# Editing a minibinder against a gamma-butyrobetaine hydroxylase-like domain

A site that mixes aromatic and aliphatic side chains with positive charges and exposed backbone poses a chemical problem: a binder has to cover the greasy surface without stripping water from polar groups and leaving them unpaired. Here that site belonged to a gamma-butyrobetaine hydroxylase-like N-terminal domain-containing protein from Gammaproteobacteria, and a 65-residue minibinder met it with its second and third helices.

Target: MNLPGNCPAPLAIRNRRNTRSLVIQWTETDAHEISWIELRGSCPCAGCRANRLRGNISLVAEDIAITAIHHMGYGVQLVFSDGHDRGIFPWVYLAKKRC

Starting binder: SMREEIKIARKLIKEIKAKTKDPIKKDFADDVEEIVDEMAKTENEDDLEMLKIHIIALRQAKAEL

A model of the two together, with the target as the first chain:
């Protein structure tokens, strides 16, 4: 039985410019593709959470891009073309229902 | 319960901040602490899933100490 108590890092992450998305290869047979726009709009940092709770509309530019990726054991820092670098996305947050 | 999970999160945050030399890990702990402090003001049970997600991430960050 695999109960959530941690969420291991994926086998690989790939930044795909053609589809403007990030592909997260969790296992050999399990991968997710998440658009750059969706990632920026769902940033879990305290500031972005506070904006969503206040009902502020998050205006994500259609041409938003990931310009840097810094992975660590507990998640990945995504740096966006709008200058937002506060987003550390825990692996468990990205996997949500799979961990 | 929200109260129990908040206690767990705060303990993990304190342990990470006391031991880490990595400024990125410290910034993560500070960011999550801000989120936890806001959750503590409301104790809204709708936050419980997200709080547990942060606790898992904090445990993983602590394991790297």
């Amino acid at each position: 039985m695999n109960l959530p108590g941690n969420c291991p890092a994926p086998l690989a992450i790939r930044n795909r410019r053609n589809t403007r998305s990030l592909v997260i290869q969790w296992t050999e047979t399990d991968a997710h593709e998440i658009s750059w726009i969706e990632l920026r709009g769902s940033c879990p940092c305290a500031g972005c959470r506070a904006n969503r709770l206040r009902g502020n509309i998050s205006l994500v530019a259609e041409d938003i891009a990931i310009t840097a990726i810094h992975h660590m054991g507990y998640g990945v820092q995504l740096v966006f073309s709008d200058g937002h670098d506060r987003g550390i996305f825990p692996w468990v947050y990205l996997a949500k229902k799979r961990c | 319960s929200m109260r129990e999970e908040i206690k767990i999160a705060r303990k993990l945050i304190k342990e990470i901040k006391a031991k880490t030399k990595d400024p990125i890990k410290k910034d993560f702990a500070d960011d999550v602490e801000e989120i936890v402090d806001e959750m503590a003001k409301t104790e809204n049970e709708d936050d419980l899933e997200m709080l547990k997600i942060h606790i898992i991430a904090l445990r993983q960050a602590k394991a790297e100490l």

All structures and binding effects were computed from modelled interfaces, and none was measured. Each design was made from the working design, the best one up to that point.

## Design 1: I to T at position 56

The binder's I56, on helix 3, rested against target N6 and V92. With threonine there, the binder was predicted to bind about as before, and the edit was not kept. T56 touched target G5 and V92 and hydrogen-bonded to the backbone of P4, perhaps offsetting its smaller nonpolar surface.

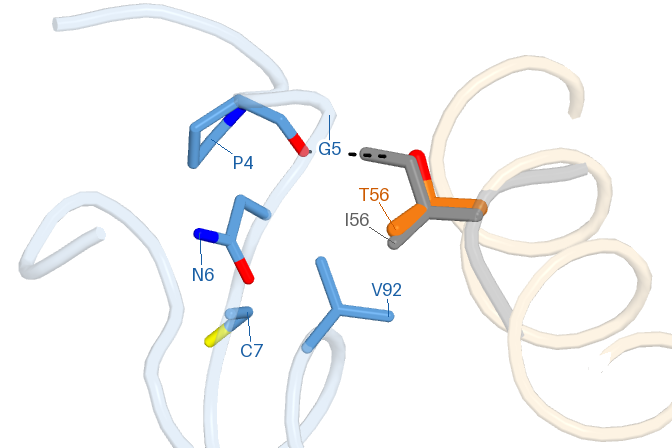
I to T at position 56, with the old side chain gray, the new one orange, and target residues including P4, N6 and V92 blue. Only one of the repeated predictions is pictured each time, with dashes for its possible hydrogen bonds; the discussion ignores those that don't recur across predictions.

## Design 2: E to V at position 64

Near the end of helix 3, E64 lay against target G73 and Y74 and hydrogen-bonded to the G73 backbone. Compared with the working design, predicted binding was weaker. V64 only grazed target M72 and Y74, and binder Q60 lost its packing against Y74. A branched side chain unable to hydrogen-bond probably suited this loop poorly.

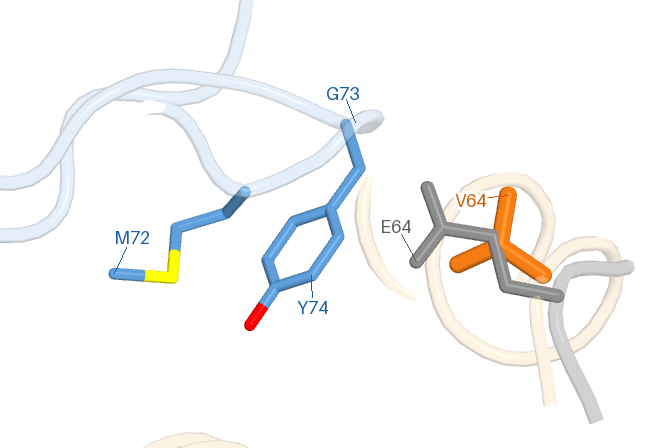
E to V at position 64, beside target M72, G73 and Y74.

## Design 3: D to L at position 31

D31, on helix 2, contacted target C45 and A46 and hydrogen-bonded to the A46 backbone. The leucine variant was predicted to perform far worse than the working design. L31 met target R86 and I88 instead, and contacts shifted along both helices. The lost hydrogen bond had plausibly helped hold the binder in register.

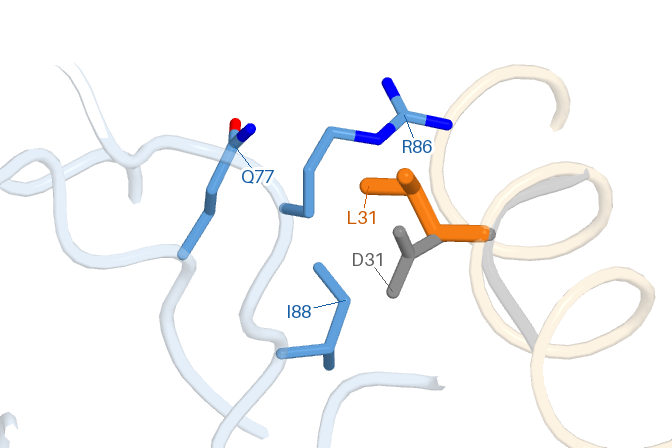
D to L at position 31, with the old binder overlaid on the new pose, near target Q77, R86 and I88.

## Design 4: I to M at position 24 and F to I at position 28

On helix 2, I24 touched target M72, while F28 sat against target Y74, I88 and P90. Together, the edits were expected to leave the binder far less able to bind. The complex could not be modelled reliably, so the new contacts were unknown. Losing the aromatic ring may have mattered, but neither edit was isolated.

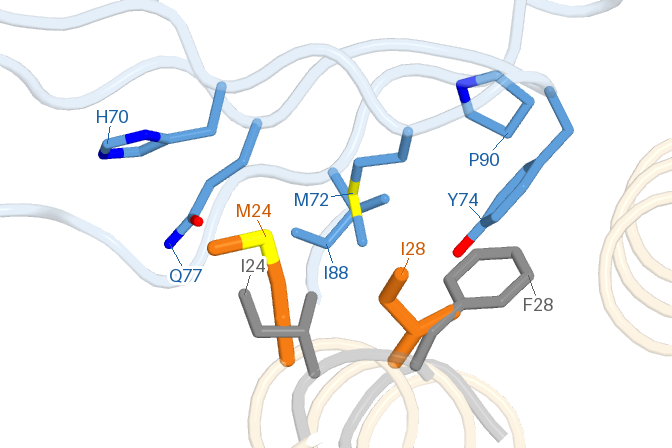
I to M at position 24 and F to I at position 28, with target M72, Y74, I88 and P90.

## Design 5: K to D at position 25

K25, on helix 2, leaned on target Y74. Once aspartate replaced it, the binder was predicted to bind far more tightly, and this became the working design. D25 hydrogen-bonded to Y74, and binder E38 gained a salt bridge with target R49. A short carboxylate is a good acceptor for a tyrosine hydroxyl and probably engaged it more precisely than the flexible lysine had.

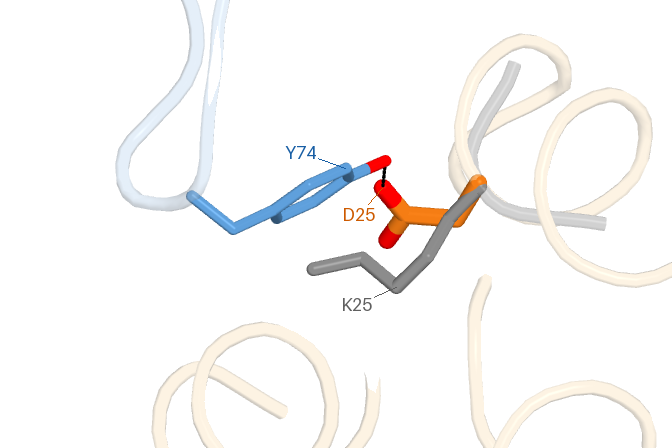
K to D at position 25, beside target Y74.

## Design 6: F to L at position 28 and A to M at position 57

F28 contacted target Y74, I88 and P90, and A57 met the same proline from helix 3. Relative to the working design, modelled binding was far weaker. L28 kept Y74 and I88 but lost P90, while M57 touched Y74 and P90. A gap left by the ring, crowding by methionine, or both could have been responsible.

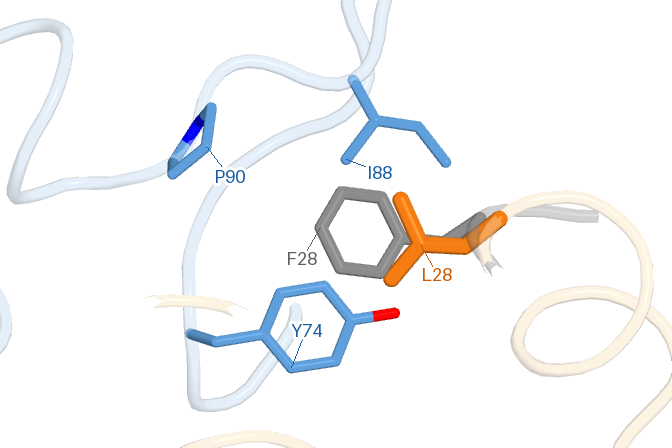
F to L at position 28, with target Y74, I88 and P90.

## Design 7: E to Q at position 38

E38, on helix 2, formed a salt bridge with target R49. The glutamine variant performed on par with the working design in the predictions, so E38 stayed. Q38 hydrogen-bonded to R49 and to the backbone of target A46, suggesting that neutral hydrogen bonds could stand in for the charge pair.

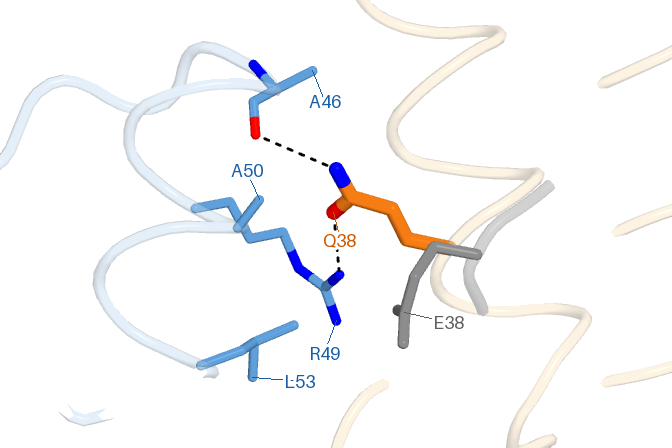
E to Q at position 38, near target A46 and R49.

## Design 8: I to F at position 24 and A to R at position 61

I24 lay against target M72, and A61, on helix 3, against target Y74. The pair of edits was predicted to leave the binder much less able to bind. F24 and R61 kept those partners, but the salt bridge from binder E38 to target R49 disappeared. Either larger side chain may have disturbed how the helices sat.

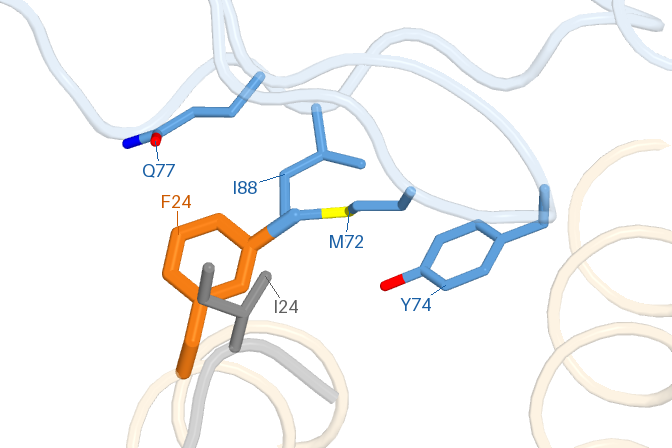
I to F at position 24, near target M72, Y74, Q77 and I88.

## Design 9: E to D at position 64

In the working design, E64 simply rested on target G73. With aspartate in its place, the binder was expected to bind much as before, and E64 stayed. D64 only brushed target G73 and Y74. Given the earlier valine result, polarity or charge seemed to matter more here than reach.

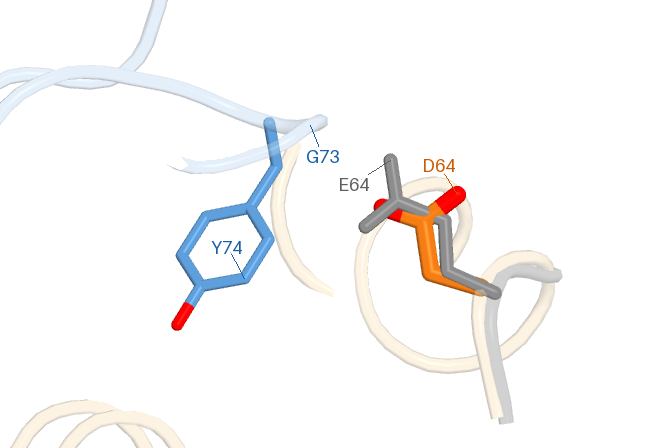
E to D at position 64, beside target G73 and Y74.

## Design 10: A to W at position 57

The methyl group of A57 sat against target P90. Next to the working design, computed binding with tryptophan was far weaker. W57 reached target P44, P90, V92 and Y93, but binder M39 and D47 lost target R49, and binder M50 lost Y93. The large ring probably acted as a wedge, gaining contacts at the expense of other residues.

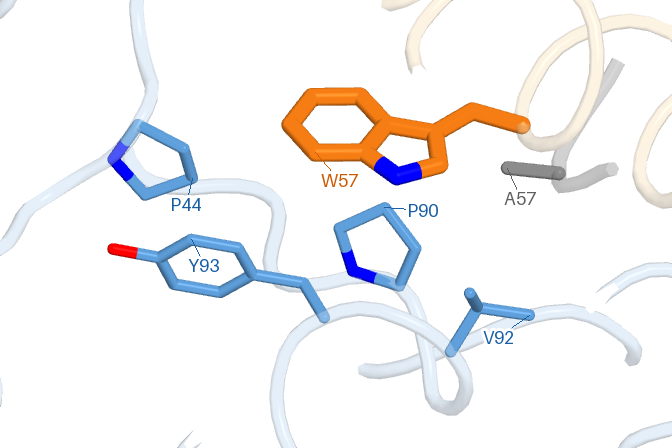
A to W at position 57, with target P44, P90, V92 and Y93.

## Design 11: D to A at position 25 and I to A at position 56

D25 hydrogen-bonded to target Y74, and I56 now touched target L3 and V92. The double variant was predicted to perform worse than the working design. A25 lost the hydrogen bond and scarcely reached Y74, while A56 kept V92 but lost L3. Either loss could have contributed.

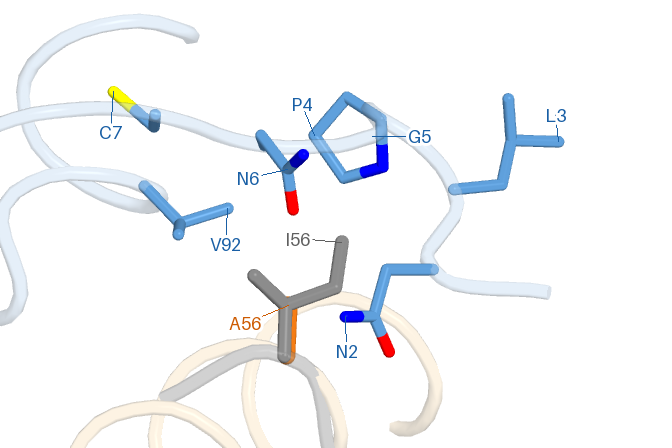
I to A at position 56, near target L3, N6 and V92.

## Design 12: I to T at position 56, with D25 present

This edit again replaced I56, whose partners were target L3 and V92. It was expected to leave the binder about as able to bind, and I56 stayed. T56 touched only V92, without the backbone hydrogen bond seen earlier. That bond therefore seemed unnecessary for tolerating threonine, and the L3 contact seemed dispensable too.

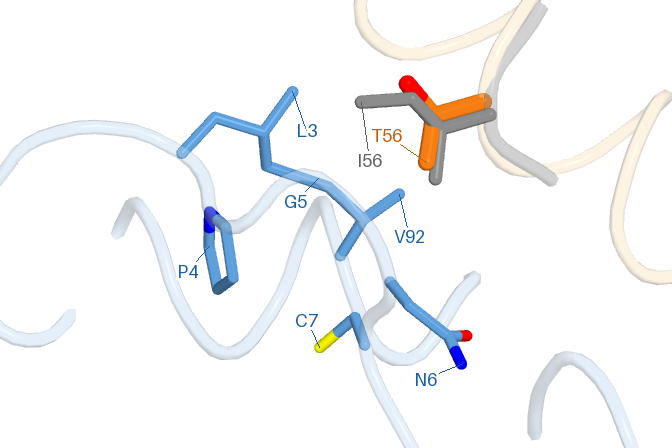
I to T at position 56, near target L3, P4 and V92.

## Design 13: F to M at position 28

The ring of F28 spanned target Y74, I88 and P90. Once methionine took over, the binder was predicted to bind far more loosely. Like leucine before it, M28 kept Y74 and I88 but lost P90, and a new contact between binder E49 and target K96 did not compensate. This lone edit suggested that the patch needed a broad, rigid ring.

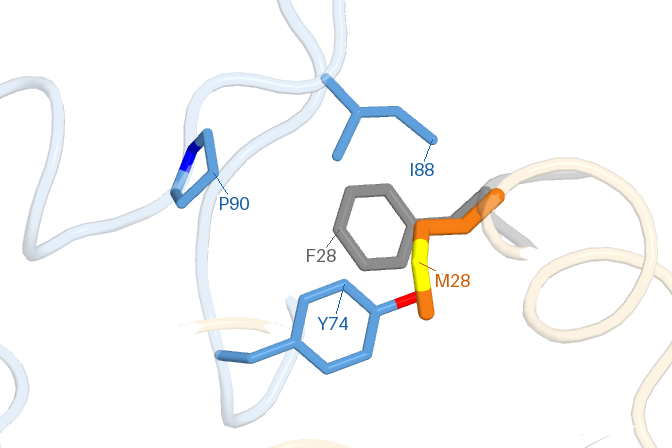
F to M at position 28, with target Y74, I88 and P90.

## Design 14: T to R at position 42 and M to F at position 50

T42, on helix 2, had no consistent partner, while M50, on helix 3, touched target Y93. Predicted binding was stronger than for the working design, and both edits were carried forward. F50 met target P44, R49 and Y93, while R42 touched target L53 but brought its positive charge near R49. Added packing from either residue may have outweighed that repulsion.

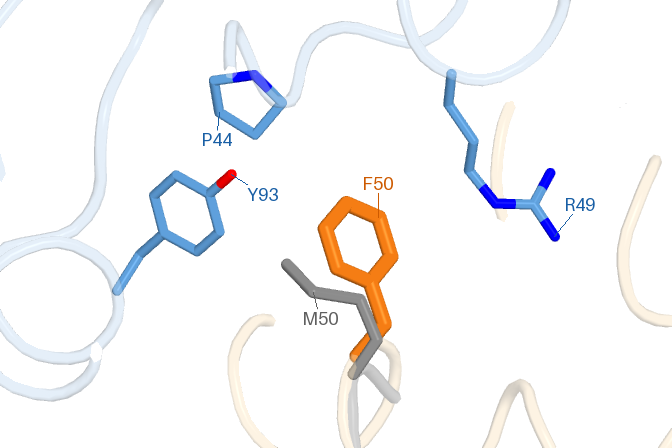
M to F at position 50, with target P44, R49 and Y93.

## Design 15: D to R at position 27

D27, on helix 2, made no lasting contact with the target. The arginine variant was computed to perform on par with the working design and was not kept. R27 formed a salt bridge with target D85. Such pairs often gain little, because both charges give up water and mobility, which may have happened here.

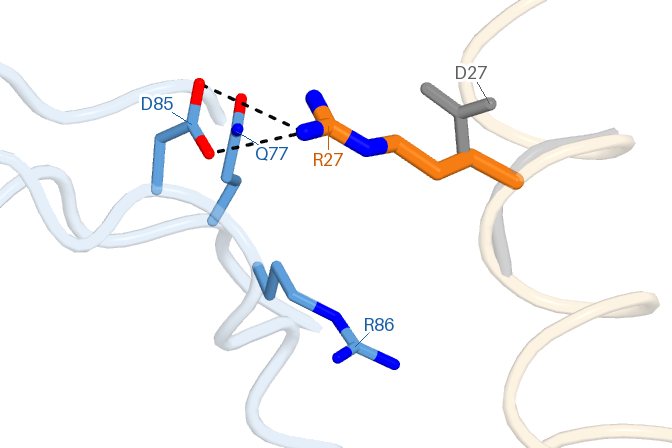
D to R at position 27, near target Q77, D85 and R86.

## Design 16: E to W at position 34

E34, on helix 2, rested on target A46. Tryptophan was predicted to leave the binder less able to bind. W34 still touched A46 and found no new partner, so the contacts did not explain the decline.

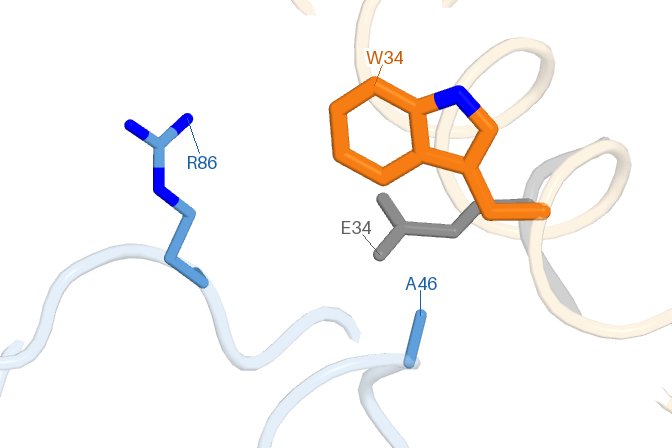
E to W at position 34, near target A46 and R86.

## Design 17: D to R at position 47 and I to L at position 56

On helix 3, D47 formed a salt bridge with target R49, and I56 contacted target L3 and V92. With both edits in place, the binder was expected to bind far more loosely. L56 kept the same partners, whereas R47 put a positive charge beside R49, and binder R42 was no longer close to that arginine. Charge reversal was the likelier cause, though it was not tested alone.

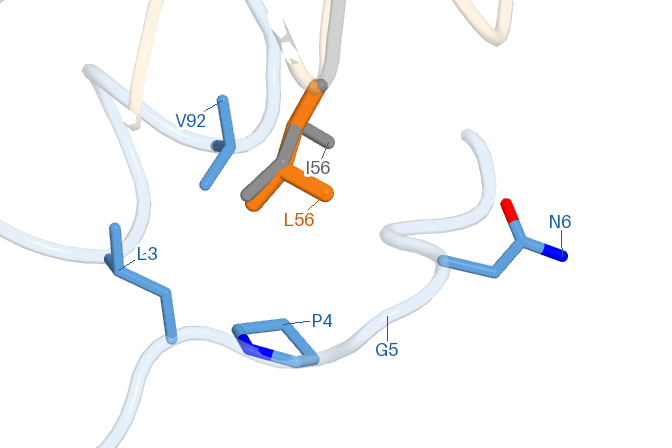
I to L at position 56, near target L3 and V92.

## Design 18: I to L at position 24 and R to T at position 42

I24 touched target M72, and R42 lay against target L53, close to R49. Modelled binding was roughly equivalent to that of the working design, which kept I24 and R42. L24 still met M72, T42 had no stable contact, and binder D31 lost its packing against target A46. This hinted that F50 had supplied the gain in design 14, although the edit at position 24 could have masked a loss.

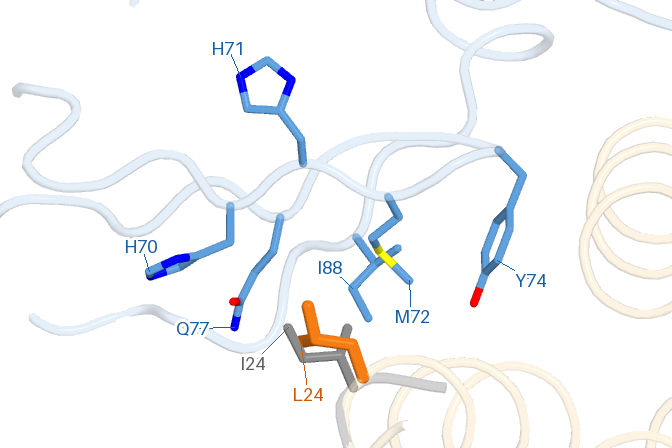
I to L at position 24, near target H70, M72 and Y74.

## Design 19: K to M at position 52

K52, on helix 3, only skimmed target L3. The methionine variant was predicted to perform better than the working design and replaced it. M52 settled against target M1, as did binder L48, and binder I53 gained target P90. An uncharged, flexible side chain probably suited the nonpolar residues at the target's N terminus better than lysine had.

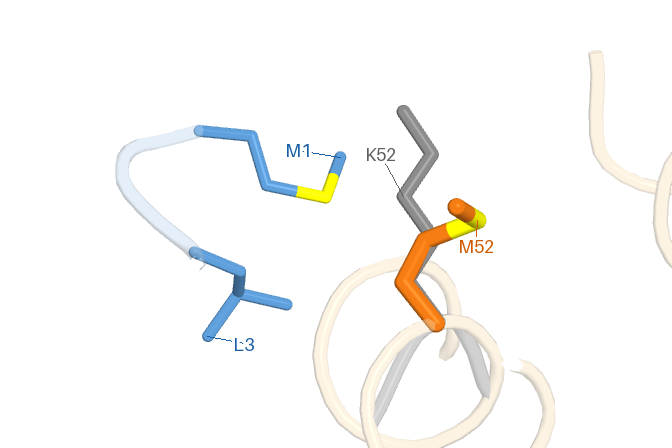
K to M at position 52, beside target M1 and L3.

## The resulting binder

Design 19 was the best overall, with a confidently modelled interface and far better predicted binding than the starting binder. It carried K to D at position 25, T to R at position 42, M to F at position 50 and K to M at position 52.

Final binder: SMREEIKIARKLIKEIKAKTKDPIDKDFADDVEEIVDEMAKRENEDDLEFLMIHIIALRQAKAEL

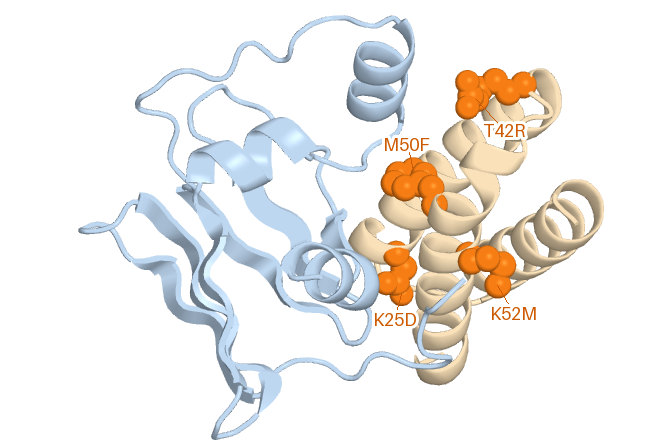
The whole final complex, with the target pale blue, the binder pale orange, and side chains that differ from the start as orange spheres.

## What this target wanted from a binder

Around target Y74, I88 and P90, the predictions favored phenylalanine at binder position 28, a small residue at 57 and a short hydrogen-bond acceptor, aspartate, at 25. Near target A46 and R49, they favored aspartate at binder position 31 to engage the backbone, glutamate or glutamine at 38, and probably an acid at 47. They also favored nonpolar cover, with methionine at binder position 52 against target M1 and, less certainly, an aromatic ring at 50 against target P44, R49 and Y93. The binder had some latitude elsewhere, since threonine at 56, aspartate at 64 and arginine at 27 each made little predicted difference.

The predictions argued against leucine at binder position 31, valine at 64, tryptophan at 34 or 57, and removal of the ring at 28. Added bulk at 24 or 61 and a positive charge at 47 were also suspect, although that evidence came only from paired edits.